Target, phage antitermination protein Q from Vibrionaceae (possibly a single domain): MATPRKELDTLMEMWARWVHLGGVLPSSASLMEVMIANKGVMCFGSGGKKSPVVDSVEARIESALMALAEKKPVVAKVVRIHYGAIRLKGVAPEADQATIAHAMGVSLRTYRRYLAQGRDHINHSLGR

Starting binder, a 79-residue miniprotein: NKLRKKLKRKVRRLIRRRLRRIFISNPGLSIQQFYNLKSAAMNALDRYFAGVPDDDDDDDDDDDADDDAALAIVALLLA

Modelled complex:
């Protein structure tokens, strides 16, 4: 049985790929596939009648991260870097958490704390 | 058997990072294919480290476990 954290990690990986594709196309995963993977979590952010792209889990994660960034921009940045949605200059794509934290100017303990905060925010926003 | 537990954690983290990069870089890879690859890799990890406890905490720093050994095991398990 997949743990809630492993389910969230899969959703975040889908989101990170979607970001690399420019955030324009509908996810290759339907809302139905995502519900199967994460136990039926669904959350409408805004728009309501908008295209499937607006309703996708990837777009919801992005909207949640934009909201997080208004109050805690470094936490949002940690999430984006950790899951590979953005690259930190001078850091290898497969760098470990300690290397990323050092490059960001935070301790590994702070990096992990920010990552946990970001995950909690995303889970809350998705109704998980 | 602390050294083997630390090595298993390091290998697990390396596998996870590698698979994430593969998924992000391959738009033709379906979600189901990615899930299957992840599950298969984690099962292989558990078989290689049979009897070593599964430590779910994957947020720790990398231990001072042997980097060369860990990379060799990753190459073996993902070959």
């Amino acid at each position: 049985m997949a743990t809630p954290r492993k389910e969230l990690d899969t959703l975040m990986e889908m989101w990170a790929r979607w970001v690399h594709l420019g955030g324009v196309l509908p996810s290759s995963a339907s809302l139905m596939e995502v519900m199967i993977a994460n136990k039926g979590v669904m959350c409408f952010g805004s728009g309501g009648k908008k295209s499937p792209v607006v309703d996708s889990v990837e777009a919801r994660i992005e909207s949640a991260l934009m909201a997080l960034a208004e109050k805690k921009p470094v936490v949002a940045k940690v999430v984006r870097i950790h899951y590979g949605a953005i690259r930190l200059k001078g850091v290898a794509p497969e760098a470990d958490q300690a290397t990323i934290a050092h490059a960001m100017g935070v301790s590994l303990r702070t990096y992990r704390r920010y990552l946990a905060q970001g995950r909690d925010h995303i889970n809350h926003s998705l109704g998980r | 058997n602390k050294l083997r537990k630390k090595l298993k954690r390091k290998v697990r983290r390396l596998i996870r990072r590698r698979l994430r990069r593969i998924f992000i870089s391959n738009p033709g890879l379906s979600i189901q294919q990615f899930y299957n690859l992840k599950s298969a890799a984690m099962n292989a990890l558990d078989r290689y480290f049979a009897g070593v406890p599964d430590d779910d905490d994957d947020d720790d720093d990398d231990d001072d476990a042997d980097d060369d050994a860990a990379l060799a095991i990753v190459a073996l398990l993902l070959a």

The site combines a helical surface of the target, including E13, R17, H20 and Y83, with a loop running from P93 to D96. The basic target residues R5, K6, R112 and R119 also line it. The binder presents an arginine-rich first helix, a short connecting loop, a second helix and a long acidic loop. All structures and outcomes here come from computer prediction, with nothing measured in an assay.

After R18K and R21W, both in the first helix, the binder shows a predicted gain in affinity over the starting design. K18 still lies against target E94, though without the arginine's salt bridge. W21 gives up a salt bridge to the same glutamate, but keeps the contacts with target P93 and E94 and extends them to H20 and R87. The broad indole ring plausibly covers more of this surface than an arginine can. With both mutations, this variant becomes the current lead.

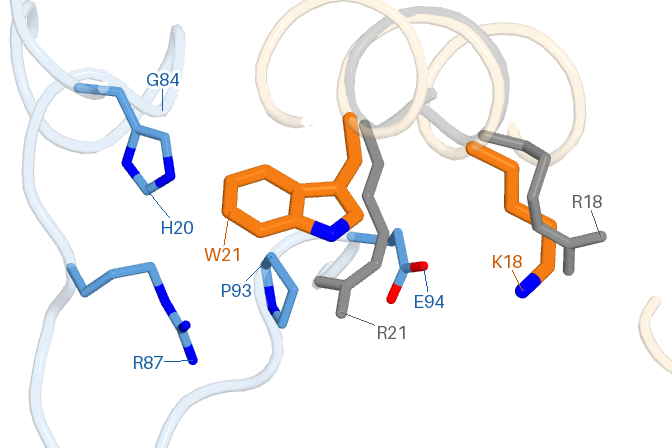
R21W and R18K beside target H20, R87, P93 and E94, with old side chains gray, new ones orange and target residues blue. Here and below, any dashes link polar atoms that lie close in one sampled model; a bond that most other predictions lack is treated as absent in the text.

With L29G introduced in the connecting loop, predicted affinity falls. Glycine keeps the backbone hydrogen bond to target R17, but the neighbouring bond to that arginine moves from binder N26 to P27, and binder F34 loses contact with target E13. The leucine may help hold the loop in shape, so it stays.

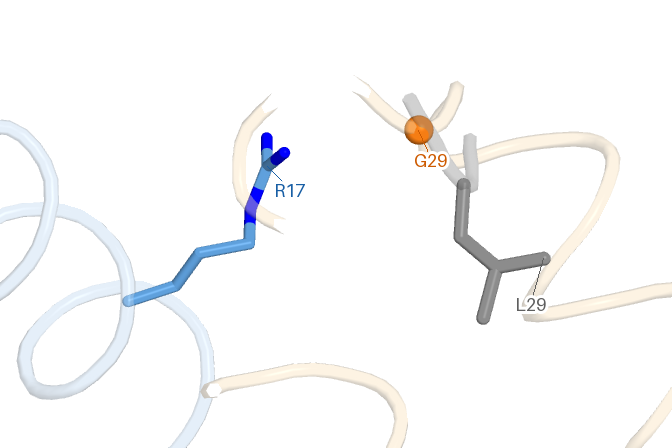
L29G beside target R17.

For R17K with S30V, the prediction is much poorer binding, and no reliable pose emerges. In the current lead, binder R17 hydrogen-bonds to the backbone of target E94 and rests against E94 and D96, while S30 makes no lasting contact. Lysine preserves the charge with a different hydrogen-bonding geometry, and valine could strain the connecting loop. Either could be responsible.

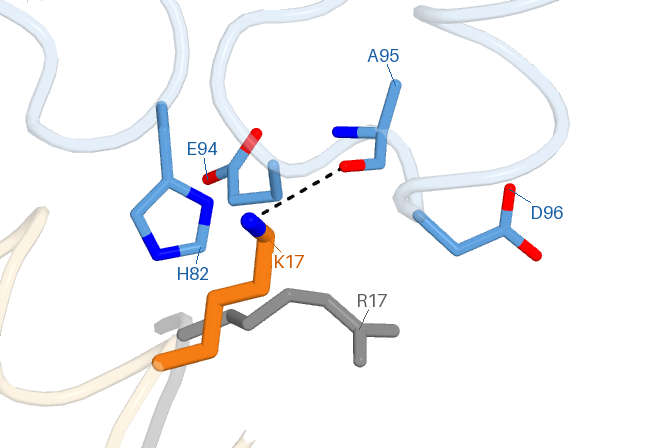
R17K near target E94, A95 and D96.

The reversion W21R is predicted to bind less well than the current lead. Arginine retains target P93 and E94 but gives up H20 and R87. Because K18 remains in place, this comparison isolates the value of the tryptophan, whose wider coverage appears to matter more than a positive charge near the glutamate.

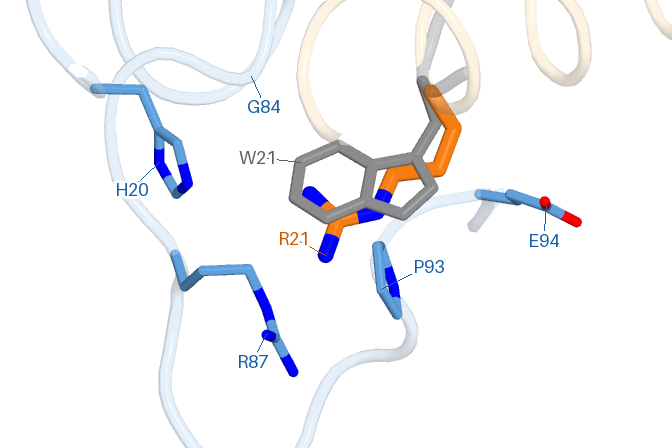
W21R among target H20, R87, P93 and E94.

After R20K and I24L, the model shows a large loss in predicted affinity and cannot place the binder with confidence. Binder R20 had formed a salt bridge with target E13 while leaning on Y83, and I24 had nestled among target A16, R17, H20 and G84. Both substitutions are chemically conservative, which suggests that exact shape matters at one position or both.

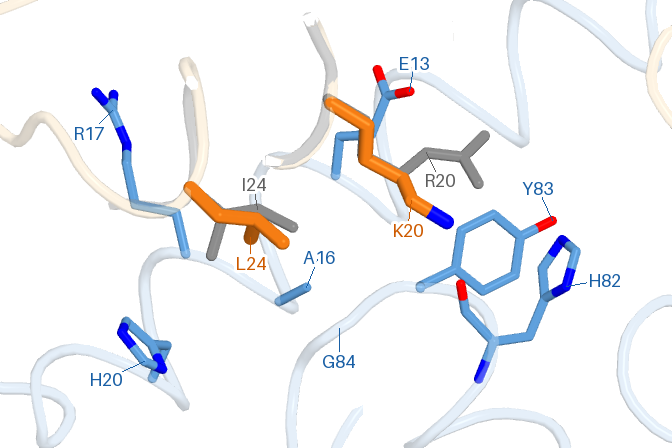
I24L and R20K, with the variant laid onto the earlier pose, near target E13, A16, H20 and Y83.

With K38A introduced in the second helix, computed affinity drops. The lysine only grazes target E13 in the current lead, yet without it the pose shifts and binder W21 loses target R87. A new salt bridge from binder R16 to target E13 does not make up the difference. K38 may help orient the binder through its attraction to that glutamate, and it is retained.

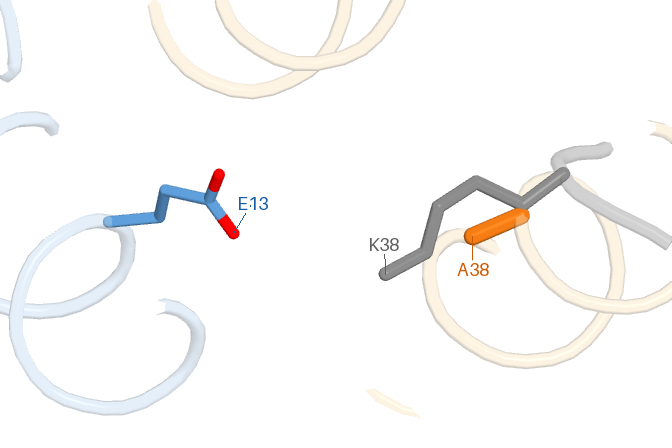
K38A beside target E13.

For D61S with D64Y, in the acidic loop, predicted binding is about unchanged. S61 trades a salt bridge to target R112 for a faint contact, and Y64 just brushes target D96, where the aspartate had no steady partner. The bridge seems dispensable, as exposed ion pairs on flexible loops often are. Neither mutation is kept.

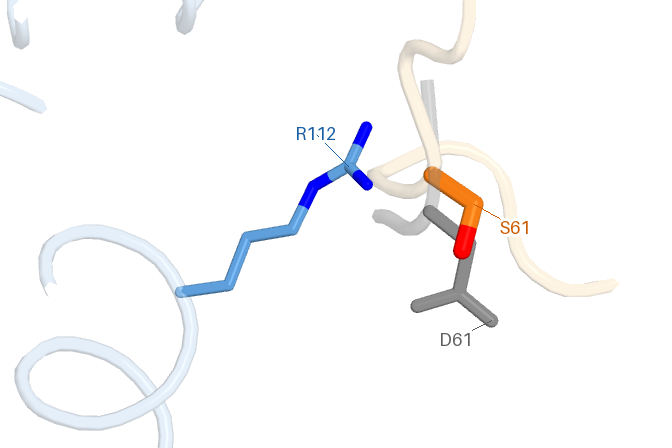
D61S beside target R112.

The variant with N1S and F34L is predicted to bind better than the current lead. Position 1 has no steady target contact before or after, and L34 touches target E13 more lightly than the phenylalanine did. The contacts do not explain the gain or assign it to either mutation. Both are carried forward.

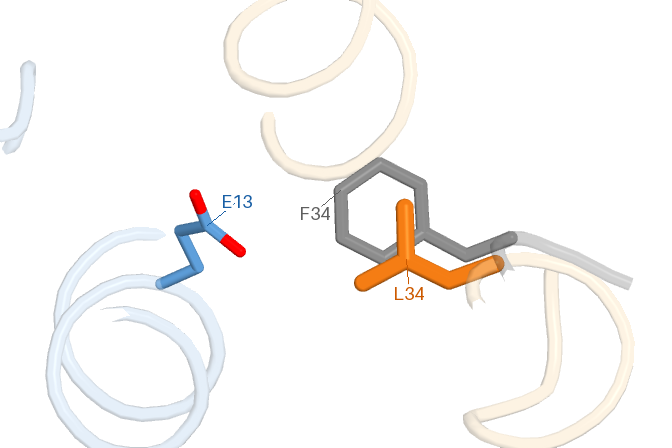
F34L beside target E13.

After I22H, the binder shows a predicted gain in affinity. Neither side chain engages the target from this position in the first helix, so any effect is presumably indirect, perhaps on the binder's own conformation. H22 joins the current lead.

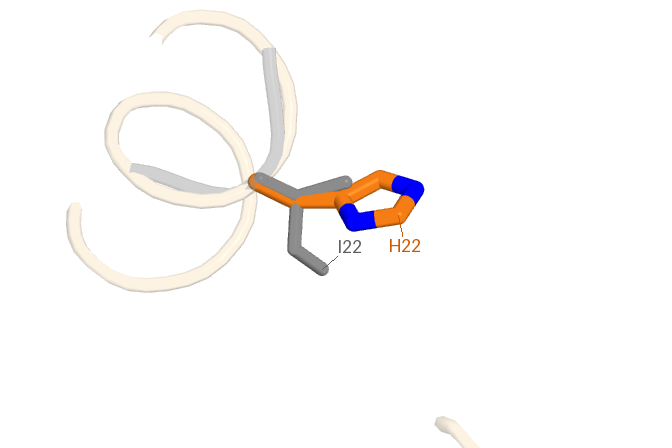
I22H, with no target residue close enough to be drawn.

With I24Q and D59T introduced, predicted affinity falls sharply and no dependable pose remains. Glutamine puts a polar amide where isoleucine fitted against target A16, R17, H20 and G84. Binder D59 had sat near the like-charged target D9 and bonded to Q97 through its backbone, which threonine could in principle also do. Position 24 is therefore the likelier cause, especially as both variants that alter it lose the pose, though neither tests it alone.

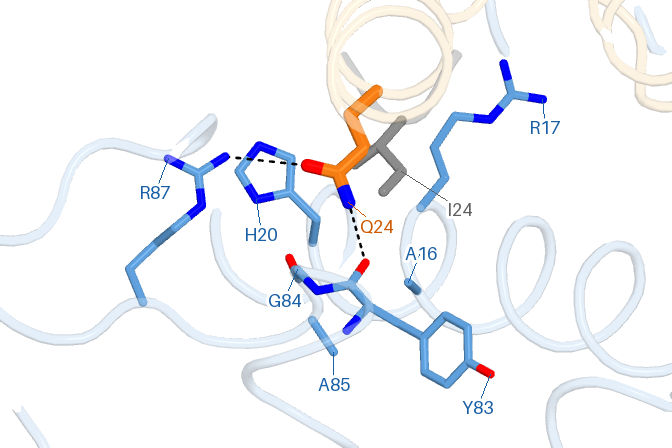
I24Q among target A16, R17, H20 and G84.

For Y35L with D61G, the prediction is improved binding. L35, in the second helix, lightly touches target T10, where tyrosine had no steady contact, and G61 preserves a backbone hydrogen bond to target R112. The acidic loop rearranges: binder D59 gains salt bridges to target R5 and R119, while binder D60 loses its links to R5 and Q97. Glycine's flexibility may permit this, although the two mutations cannot be separated. Both enter the current lead.

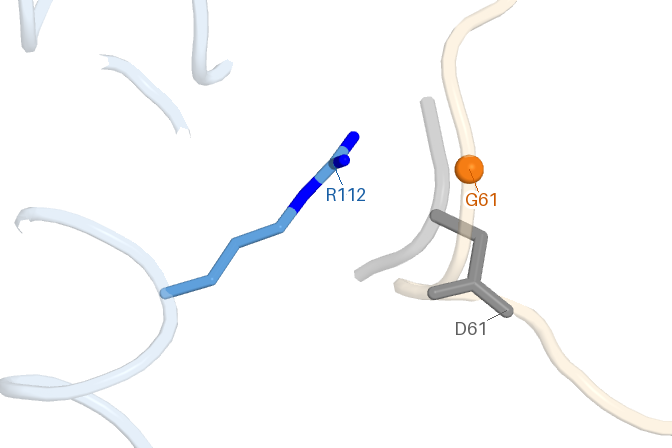
D61G beside target R112.

The variant with R16Y and D60K is expected to bind about as well as the current lead. Tyrosine replaces a like-charge approach to target K6 with a slight touch, and binder position 60 only skims target R112 whichever charge it carries. Both positions appear peripheral, and the mutations are set aside.

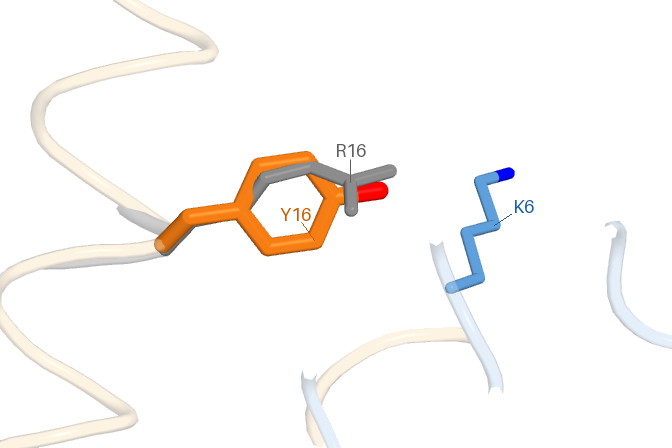
R16Y beside target K6.

After R20H and W21Q, the binder shows a large predicted loss in affinity. Binder H20 still meets target E13 and Y83 and bonds to the Y83 backbone, but the salt bridge is gone. Q21 bonds to the backbone of target P93 while abandoning target H20 and R87. Binder R17 and K18 also lose their polar links to target E94. Two new hydrogen bonds seem a poor exchange for these ion pairs and the aromatic surface.

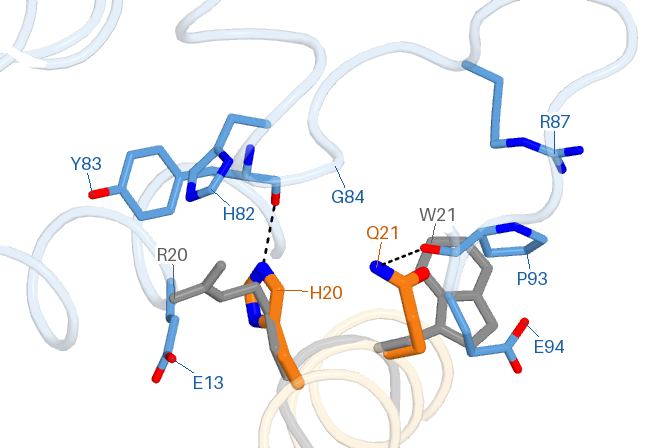
R20H and W21Q near target E13, Y83, R87, P93 and E94.

With R16Y and R17H introduced, modelled affinity falls steeply. Y16 again just touches target K6, a change tolerated earlier, so suspicion rests on H17. It loses the hydrogen bond to the target E94 backbone and the contact with D96, and merely grazes P93. Binder K18 and W21 lose their hold on E94 too, suggesting that position 17 helps seat its neighbours against this loop.

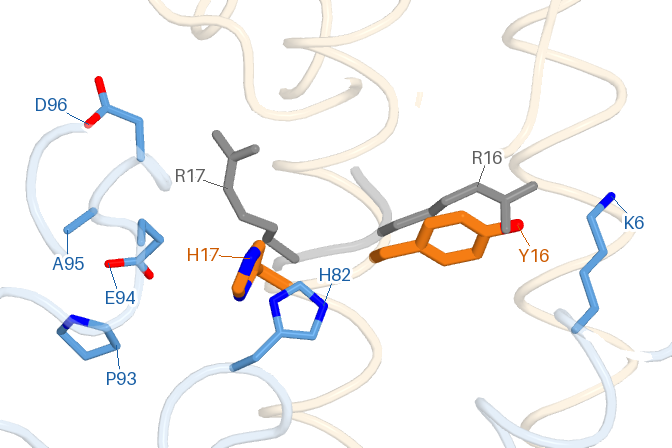
R17H and R16Y near target K6, P93, E94 and D96.

For R16K with I31A, binding is predicted to be essentially unaffected. K16 has no steady contact, ending the close approach to target K6. A31, in the second helix, keeps target M14 but loses T10, while binder F23 and L34 settle onto target M14 and E13, respectively. These neighbours may compensate for the smaller side chain. The current lead stands.

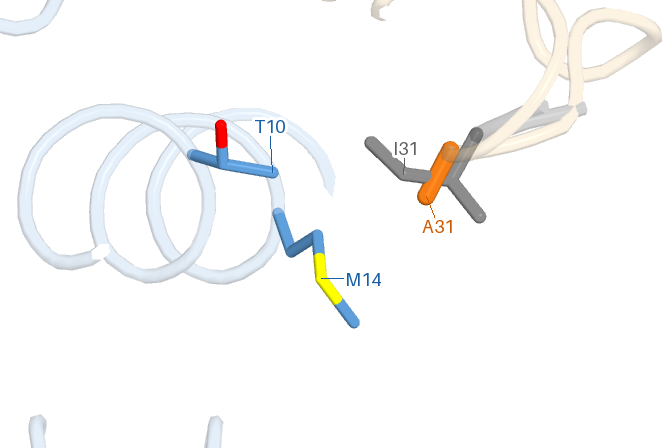
I31A beside target T10 and M14.

The variant with R17N and D60E is likely to match the current lead in computed affinity. Asparagine hydrogen-bonds to the backbone of target E94 and A95, and binder R13 gains a salt bridge to target D96. E60, like the aspartate, scarcely reaches target R112. Position 17 can thus do without a charge in this setting, apparently because the backbone bond survives. This fits the histidine result, though it leaves the earlier lysine variant unexplained. Neither mutation is adopted.

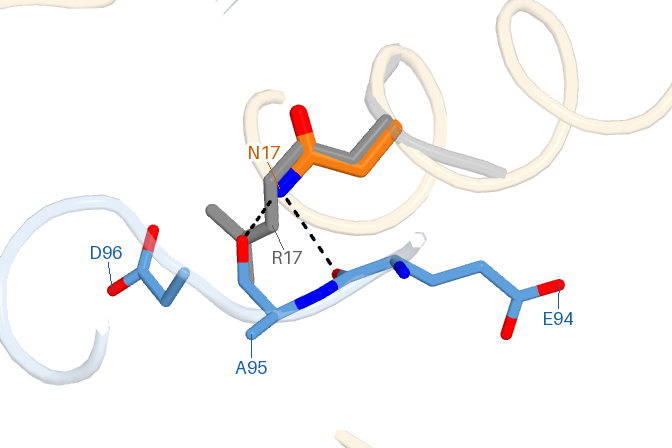
R17N near target E94, A95 and D96, with the old binder laid onto the new pose.

After R20Y, the prediction shows a large loss in affinity, with no credible pose. This single mutation isolates binder R20. Tyrosine cannot form the salt bridge with target E13, and its rigid ring may fit poorly where the arginine lay along target Y83.

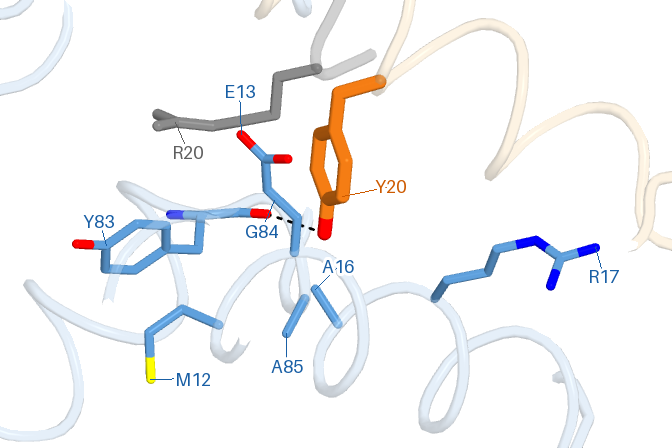
R20Y near target E13 and Y83.

With R20K and D62N introduced, predicted affinity declines. K20 still contacts target E13 and Y83 and bonds to the backbone of H82, but forms no salt bridge. N62 picks up a contact with target L108, while binder D59 loses its bridge to target R119. The loop change may contribute, but every variant replacing R20 fares worse, which points to a need for the reach and geometry of arginine's guanidinium group. R20 stays.

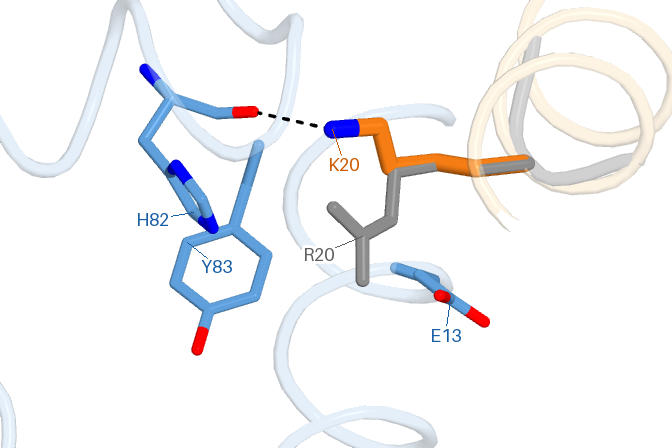
R20K near target E13, H82 and Y83, with the old binder laid onto the new pose.

The best design overall carries N1S, R18K, R21W, I22H, F34L, Y35L and D61G. It has a confidently modelled interface and is predicted to bind far better than the starting design.

Final binder: SKLRKKLKRKVRRLIRRKLRWHFISNPGLSIQQLLNLKSAAMNALDRYFAGVPDDDDDDDGDDDADDDAALAIVALLLA

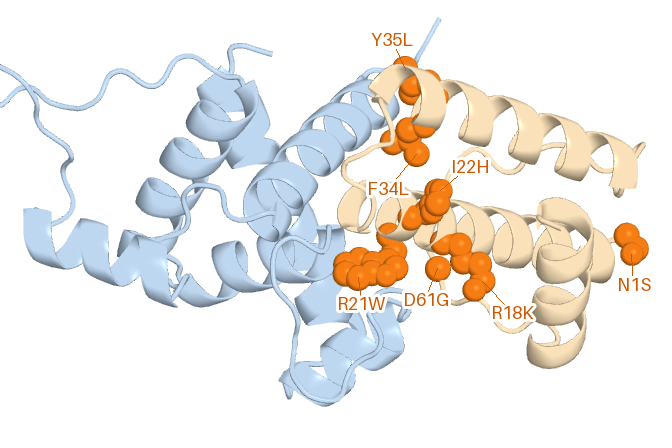
The final complex, with the target pale blue, the binder pale orange and side chains that differ from the start as orange spheres.

The predictions favor an interface carried by the binder's first helix: arginine at 20 to pair with target E13 and lie along Y83, tryptophan at 21 to span target H20, R87, P93 and E94, and a side chain at 17 that bonds to the E94 backbone, as arginine and asparagine do. Isoleucine appears best kept at 24, against target A16, R17, H20 and G84, though its replacements come only in paired mutations. In support, the predictions favor leucine at 29, in the loop whose backbone holds target R17, and lysine at 38, near target E13. Binder positions 16, 31 and 60 tolerate the substitutions tried, and the acidic loop can spare its charge at 61. The changes to avoid are replacing R20, even with lysine, giving up the aromatic ring at 21, placing histidine at 17, and stripping the side chains from 29 or 38.